The target is a RelE/ParE family toxin from a type II toxin-antitoxin system of Macrococcus bohemicus. Its binding site is a mostly helical surface where hydrophobic side chains lie beside charged and polar ones.

Target sequence: MLYRITYSELAKQEIENIFNYIVYDLKNVKAAIDLRNNINRKFKSLKQFPYAYPIYKTQKDLEEEYRILVVNNYLLFYIVDDANKKISIERVIYRRKKLD

Starting nanobody: QVQLVESGGGLVQAGGSLRLSCAASGNRYAIRTVGWYRQTPGSQRELVATISINIGDDAGNTNYVDSVKGRFTISGDNAKNTVYLQMSSLKPEDTAVYYCNLRSESLFLGDKYDYWGQGTQVTVSS

Here is the predicted structure of the unmutated complex.
Amino acid sequence: MLYRITYSELAKQEIENIFNYIVYDLKNVKAAIDLRNNINRKFKSLKQFPYAYPIYKTQKDLEEEYRILVVNNYLLFYIVDDANKKISIERVIYRRKKLD
Amino acid sequence: QVQLVESGGGLVQAGGSLRLSCAASGNRYAIRTVGWYRQTPGSQRELVATISINIGDDAGNTNYVDSVKGRFTISGDNAKNTVYLQMSSLKPEDTAVYYCNLRSESLFLGDKYDYWGQGTQVTVSS
């Protein structure tokens, strides 16, 4: 059974900013294409196995159980909605910050 | 949200030159084609020139309608997020409102966008 991937508005913005940065600021089209391909490969597996990746562990009290998918140097935070067979990508963040 | 602002229009004598500018503000997208179109009253907008900006490259692929080949040049300045139309050897039949169009597609999400400017008048007197 395949889950459907959706995106929060913030995650959409973050994805667009990341790809625009790589393409236009870093001028590295190959890296942008490689990242797209790597994310798509991970998403193919994620849609079959939505719980395959670790729960985001933090000392903060969060209302949702976030999971982290790592692609290259990016952290994709997502939530699984079993009732609707949906994976919601909530954030896409560059891995330079300490996670709480 | 993208805003396009055209400038550089005006009145010029036949044989003269003008440079139109199309400045874009707002989010940039990974794949984009910028076009100049022109329209006279009672007619449909017609394509004049396009530049398709290759991902990660300053140079783009350009195309021109036959009536302007050799006279008009489209170019871009990524640092200013601006596209230019250099118009030379202007003829009275080039008189029109010139519109900038941006068509873009996001590299990962695949979303497609289509934006238009408000237009700038070019008038070529005989």
């Amino acid at each position: 059974m395949l889950y459907r991937i959706t995106y929060s508005e913030l995650a959409k913005q973050e994805i667009e900013n990341i790809f625009n940065y790589i393409v236009y600021d870093l001028k590295n089209v190959k890296a942008a294409i490689d990242l797209r391909n790597n994310i798509n490969r991970k998403f193919k597996s994620l849609k079959q196995f939505p719980y395959a990746y670790p729960i985001y562990k933090t000392q903060k009290d969060l209302e949702e159980e976030y999971r982290i998918l790592v692609v290259n140097n990016y952290l994709l935070f997502y939530i699984v909605d079993d009732a609707n067979k949906k994976i919601s990508i909530e954030r896409v963040i560059y891995r330079r910050k300490k996670l709480d | 949200q993208v805003q396009l602002v055209e400038s550089g229009g005006g009145l010029v004598q036949a044989g003269g030159s003008l440079r139109l500018s199309c400045a874009a503000s707002g989010n940039r997208y990974a794949i984009r084609t910028v076009g100049w179109y022109r329209q006279t009253p009672g007619s449909q907008r017609e394509l004049v020139a396009t530049i398709s900006i290759n991902i990660g490259d300053d140079a783009g692929n350009t195309n021109y309608v036959d009536s302007v080949k050799g006279r008009f040049t489209i170019s871009g300045d990524n640092a200013k997020n601006t596209v230019y139309l250099q118009m030379s050897s202007l003829k009275p039949e080039d008189t029109a409102v010139y519109y900038c169009n941006l068509r873009s597609e996001s590299l990962f999400l695949g979303d497609k966008y289509d934006y238009w400017g408000q237009g700038t008048q070019v008038t070529v007197s005989s």

Numbering runs sequentially along each chain, with no antibody scheme. All structures and binding outcomes here are computed, not measured.

Initially, the binder's CDR3 lays L107, F108 and L109 against the target, CDR1 meets target N20, Y24 and D25, and CDR2 touches target V29. Each trial edits the best design so far, called the parent.

Does L to F at position 107 improve predicted binding? No, it stays about the same. The CDR3 ring keeps leucine's contacts with target F19, A32 and R36 and adds V23 and I33, without a clear payoff.

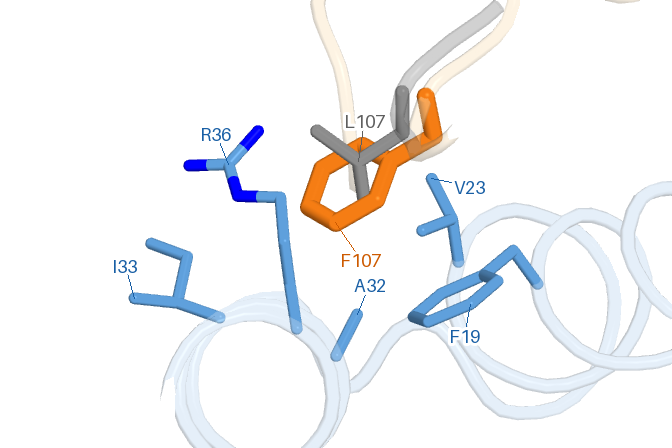
L to F at position 107 beside target F19, I33 and R36, with the old side chain gray, the new one orange and target residues blue. The close-ups each come from a single predicted structure, whose polar contacts are dashed; the text goes by what most predictions agree on, which may be fewer bonds.

Is L to T at position 109 predicted to be better, worse or the same? Worse. Leucine packs against target Y7, K12, I15 and E16, while the shorter, more polar threonine leaves the binder without a reliable pose. Lost hydrophobic contact may be the cost.

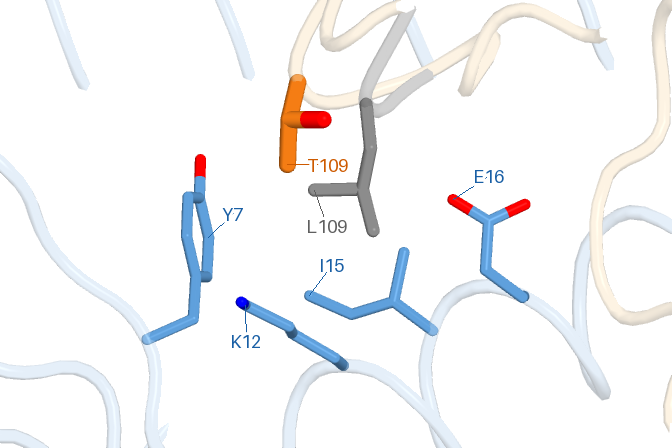
L to T at position 109, with target Y7, K12 and I15.

Would F to Y at position 108 make a stronger or weaker candidate? Neither, the prediction suggests. Tyrosine keeps most of the packing, including target I15, F19 and I39, and hydrogen-bonds to Y7. It loses target F43, however, so the changes may cancel.

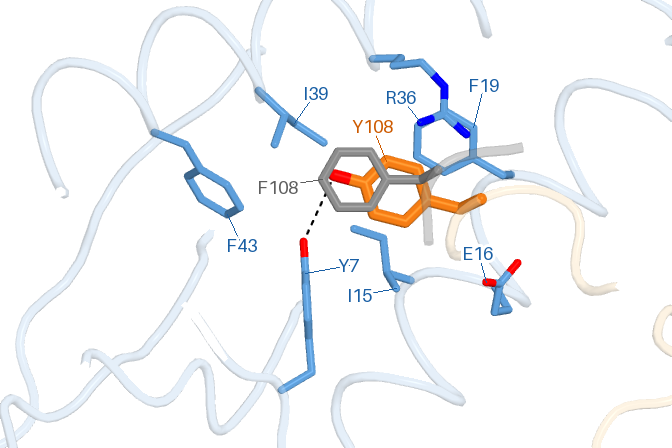
F to Y at position 108, with target Y7, F19 and F43.

True or false: combining I to L at position 55, F to L at position 108 and L to T at position 109 boosts predicted affinity. True, and this becomes the parent. L55 still touches target V29, L108 keeps I15, F19 and I39, and T109 keeps Y7 and I15. Binder D111 gains a salt bridge to target K12, while binder R28 loses its bridge to D25. Smaller side chains may seat CDR3 better, but this trial cannot credit any single edit.

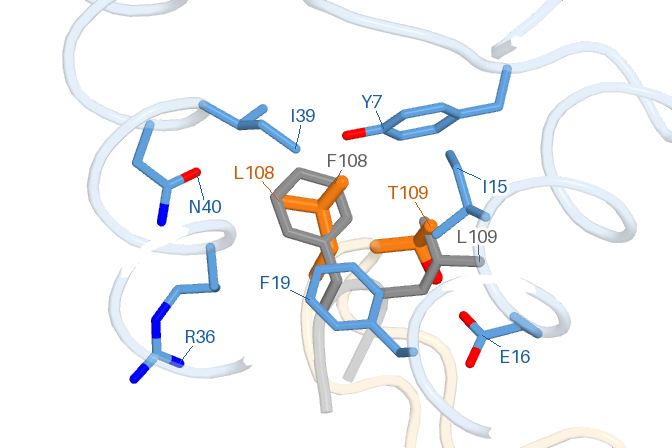
F to L at position 108 and L to T at position 109, with target Y7, I15 and F19.

Is A to V at position 30 worth ordering for better binding? Predicted binding is about the same, so alanine stays. In CDR1, valine keeps the backbone hydrogen bond to target Y24 and adds packing on F19, N20, V23 and Y24, to no evident benefit.

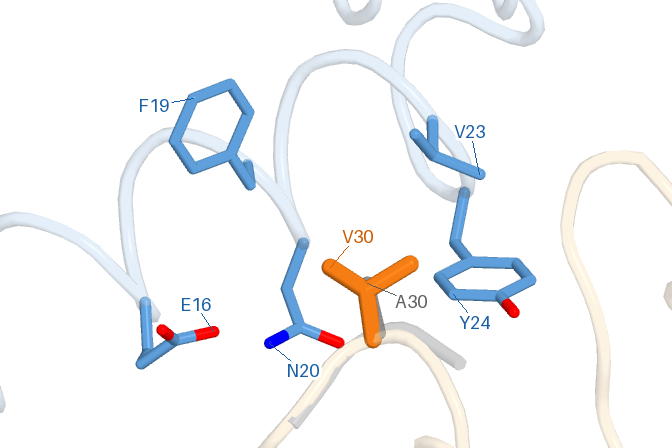
A to V at position 30, with target N20, V23 and Y24.

Does L to F at position 108 help predicted binding? No, it is far worse. Leucine's fit against target I15, F19 and I39 gives way to an uncertain pose. The starting design accommodates this ring, so its fit seems to depend on other residues, perhaps the neighbor at 109.

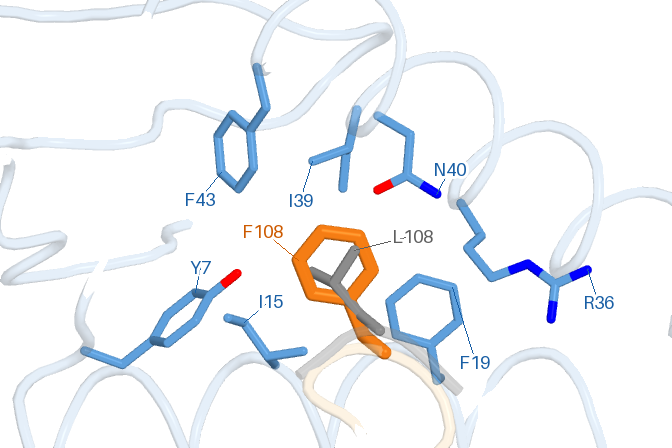
L to F at position 108, with target I15, F19 and I39.

How does R to L at position 32 compare with the parent? It is predicted to be worse. This CDR1 arginine hydrogen-bonds to target N20 and packs on Y24. Leucine only grazes Y24, probably lacking both the reach and the polar tip.

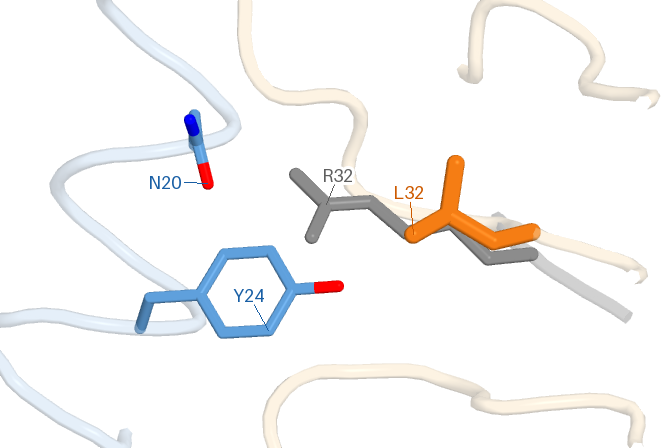
R to L at position 32, with target N20 and Y24.

Would A to V at position 30, D to S at position 57 and L to F at position 107 together make a stronger candidate? They come out level in the prediction, and none is kept. V30 adds packing around target Y24, F107 reaches I33, and position 57 has no lasting contact either way. Possibly offsetting the gains, binder L108 loses target F19 and binder D111 loses K12.

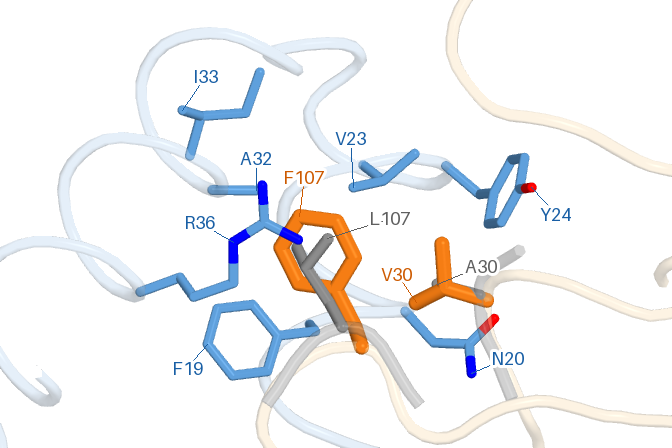
L to F at position 107 and A to V at position 30, with target F19, Y24 and I33.

True or false: D to N at position 111 raises predicted affinity. False, it falls. This CDR3 aspartate forms a salt bridge with target K12. Asparagine, similar in shape but neutral, holds no contact, suggesting that the charge matters in this parent.

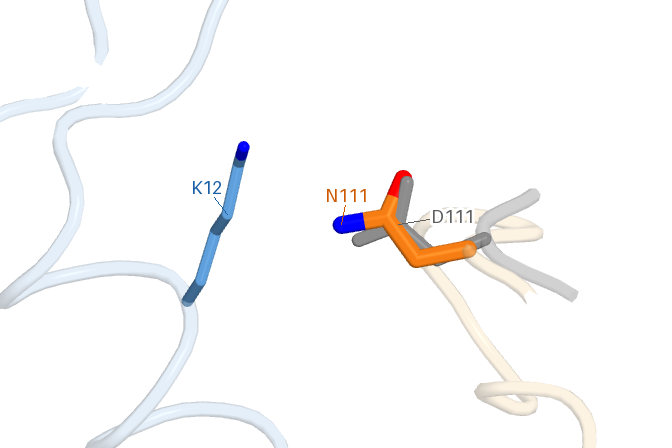
D to N at position 111, with target K12.

If I order T to M at position 109, should I expect better or worse binding? Better, by the prediction, and it becomes the parent. Methionine keeps target Y7 and I15 and also reaches K12. Its long, flexible side chain plausibly covers this patch well enough to outweigh losing the binder's D111 salt bridge and L55 packing on target V29.

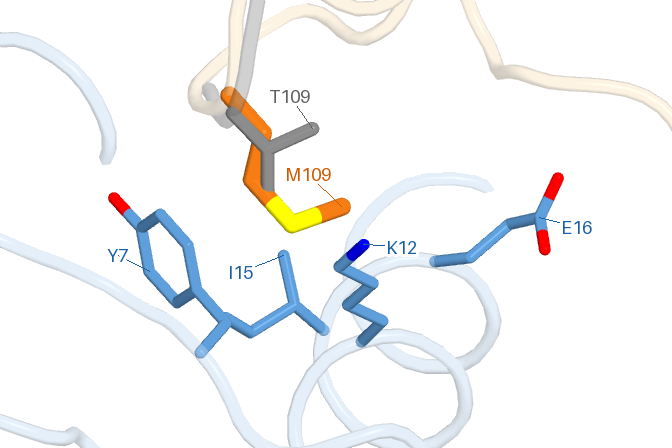
T to M at position 109, with target Y7, K12 and I15.

Does L to F at position 107 improve predicted binding in this parent? Yes, and it is carried forward. The ring adds target V23 and I33 to F19, A32 and R36, though a backbone hydrogen bond to R36 goes. The same added packing is neutral in the starting design, so its value apparently depends on the surrounding residues.

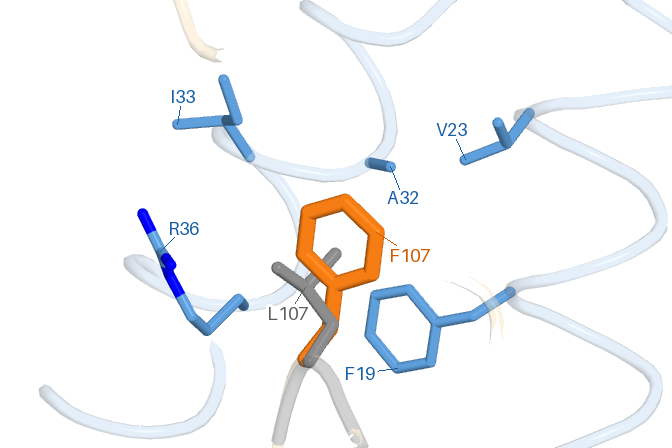
L to F at position 107, with target V23, A32 and I33.

Is I to L at position 31 better, worse or the same in the model? Far worse. Neither residue steadily touches the target, so contacts do not explain this. Isoleucine may support the shape of CDR1.

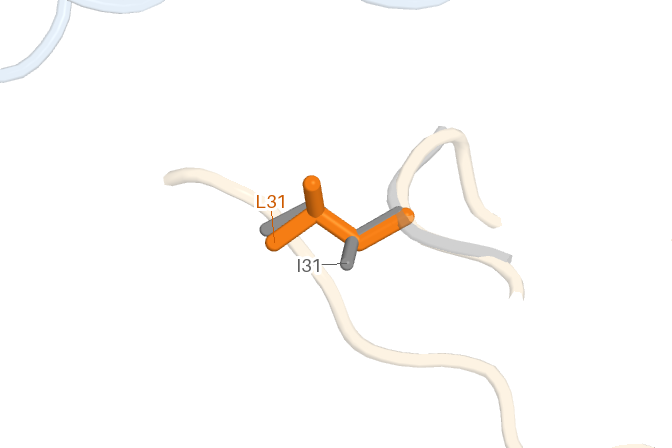
I to L at position 31, with no target residue close enough to draw.

Would S to G at position 106 make a stronger or weaker candidate? Much weaker, as predicted. Neither has a steady target contact here, but the pose shifts, and binder A30 and R32 lose their hydrogen bonds to target Y24 and N20. Glycine may make CDR3 too flexible.

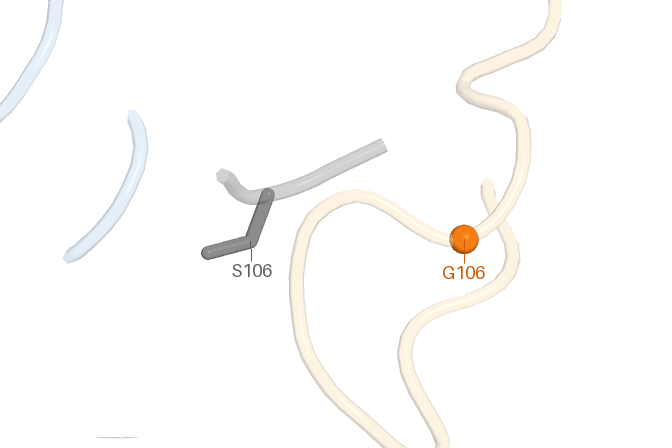
S to G at position 106, with the old binder laid onto the new pose and no target residue close enough to draw.

True or false: L to I at position 55 lifts predicted affinity. False, it drops. In CDR2, leucine brushes target V29 and I33, while isoleucine packs on I33 alone. The contacts offer no clear reason for the decline.

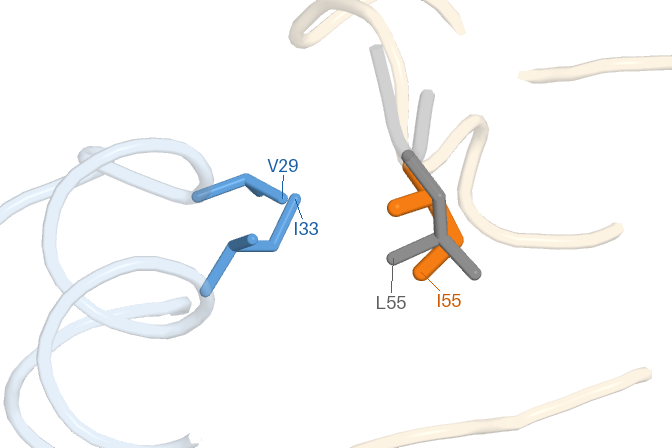
L to I at position 55, with target V29 and I33.

Is F to Y at position 107 a better or worse variant to order? Predicted binding is far worse. The pose shifts, and tyrosine leaves target V23, A32, I33 and R36 for E16 and N20, hydrogen-bonding to both. Its hydroxyl seems poorly suited to the largely nonpolar patch that phenylalanine occupies.

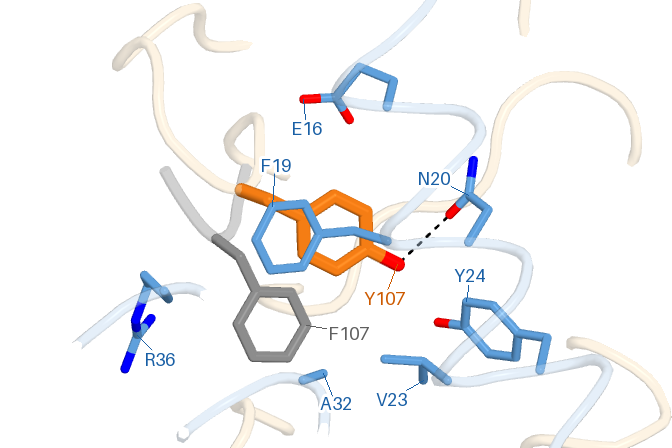
F to Y at position 107, with target E16, F19 and N20.

Does Y to R at position 29 strengthen predicted binding? Yes, and it becomes the parent. Tyrosine only packs on target E16. Arginine keeps that contact and adds a salt bridge to it, plus a backbone hydrogen bond to Y24. Nearby, binder N27 gains a hydrogen bond to target N17. Matching the glutamate's charge probably helps anchor CDR1.

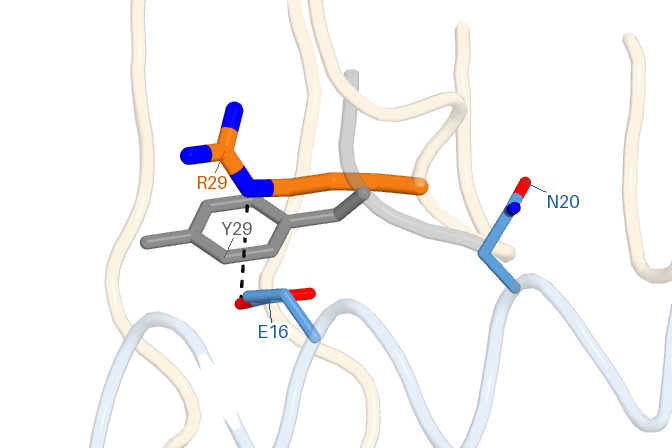
Y to R at position 29, with target E16 and N20.

Is G to V at position 56 better, worse or the same? The prediction is far worse. This CDR2 glycine lightly touches target V23 and Y24, whereas valine holds no contact and CDR1's bonds to N20 rearrange. The loop may need a backbone shape that glycine adopts more easily.

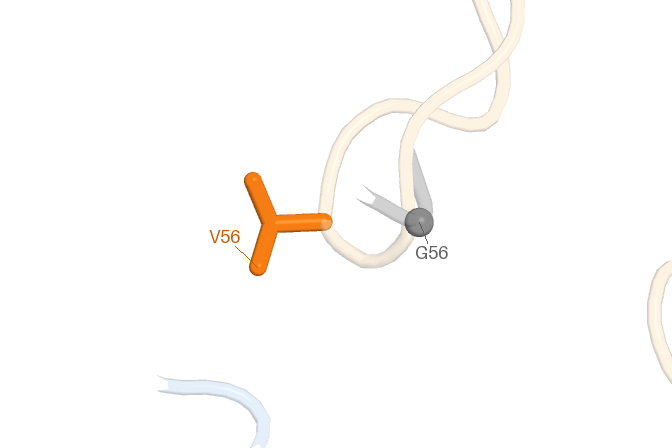
G to V at position 56, with the old binder laid onto the new pose and no target residue close enough to draw.

Would R to F at position 32 make a stronger or weaker candidate? Much weaker, the model suggests. Arginine now hydrogen-bonds to target Y24, and with phenylalanine no dependable pose emerges. As with leucine, a nonpolar side chain seems unable to take over this role.

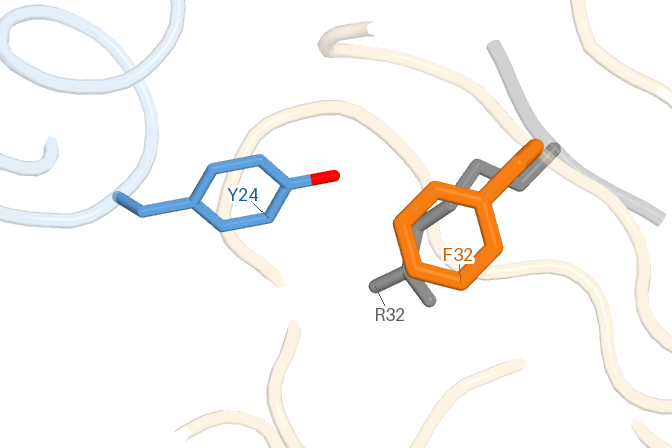
R to F at position 32, with target Y24.

True or false: combining N to P at position 27, L to T at position 55 and L to G at position 108 boosts predicted affinity. False, it falls sharply and the pose becomes uncertain. The edits remove N27's hydrogen bonds to target E16 and N17, L55's packing on V29 and I33, and L108's packing on I15, F19 and I39. Any of these could be responsible.

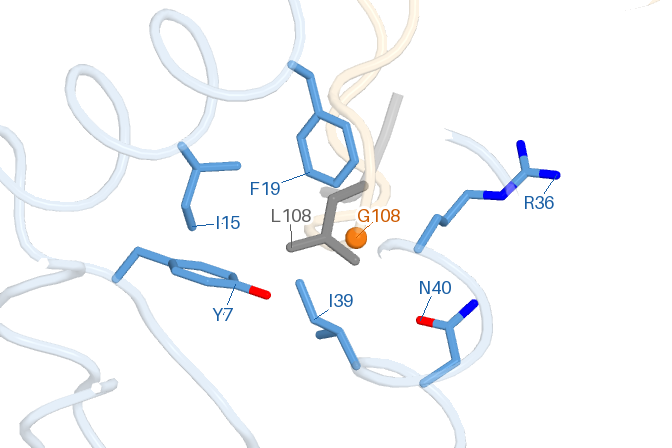
L to G at position 108, with target I15, F19 and I39.

The best design overall carries R29, L55, F107, L108 and M109. It has a confidently modelled interface and is predicted to bind far better than the start.

Final sequence: QVQLVESGGGLVQAGGSLRLSCAASGNRRAIRTVGWYRQTPGSQRELVATISINLGDDAGNTNYVDSVKGRFTISGDNAKNTVYLQMSSLKPEDTAVYYCNLRSESFLMGDKYDYWGQGTQVTVSS

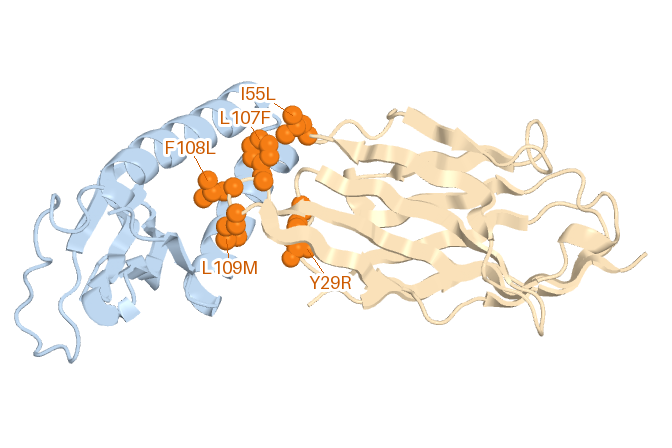
The whole final complex, with the target pale blue, the binder pale orange and side chains that differ from the start as orange spheres.

For this target, the predictions favor a hydrophobic CDR3 tip whose residues are chosen together: phenylalanine at 107 against target F19, A32, I33 and R36, leucine at 108 against I15, F19 and I39, and methionine at 109 across Y7, K12 and I15. Leucine at 55 covers target V29 and I33.

Alongside that packing, they favor a polar, positively charged CDR1. Binder R28 pairs with target D25, R29 pairs with E16, R32 hydrogen-bonds to Y24, and N27 to N17.

They disfavor tyrosine at 107, phenylalanine at 108 beside threonine at 109, nonpolar replacements at 32, and neutralizing binder D111 while it pairs with target K12. They also favor keeping binder I31, G56 and S106, where edits are costly despite little direct contact in the parents tested.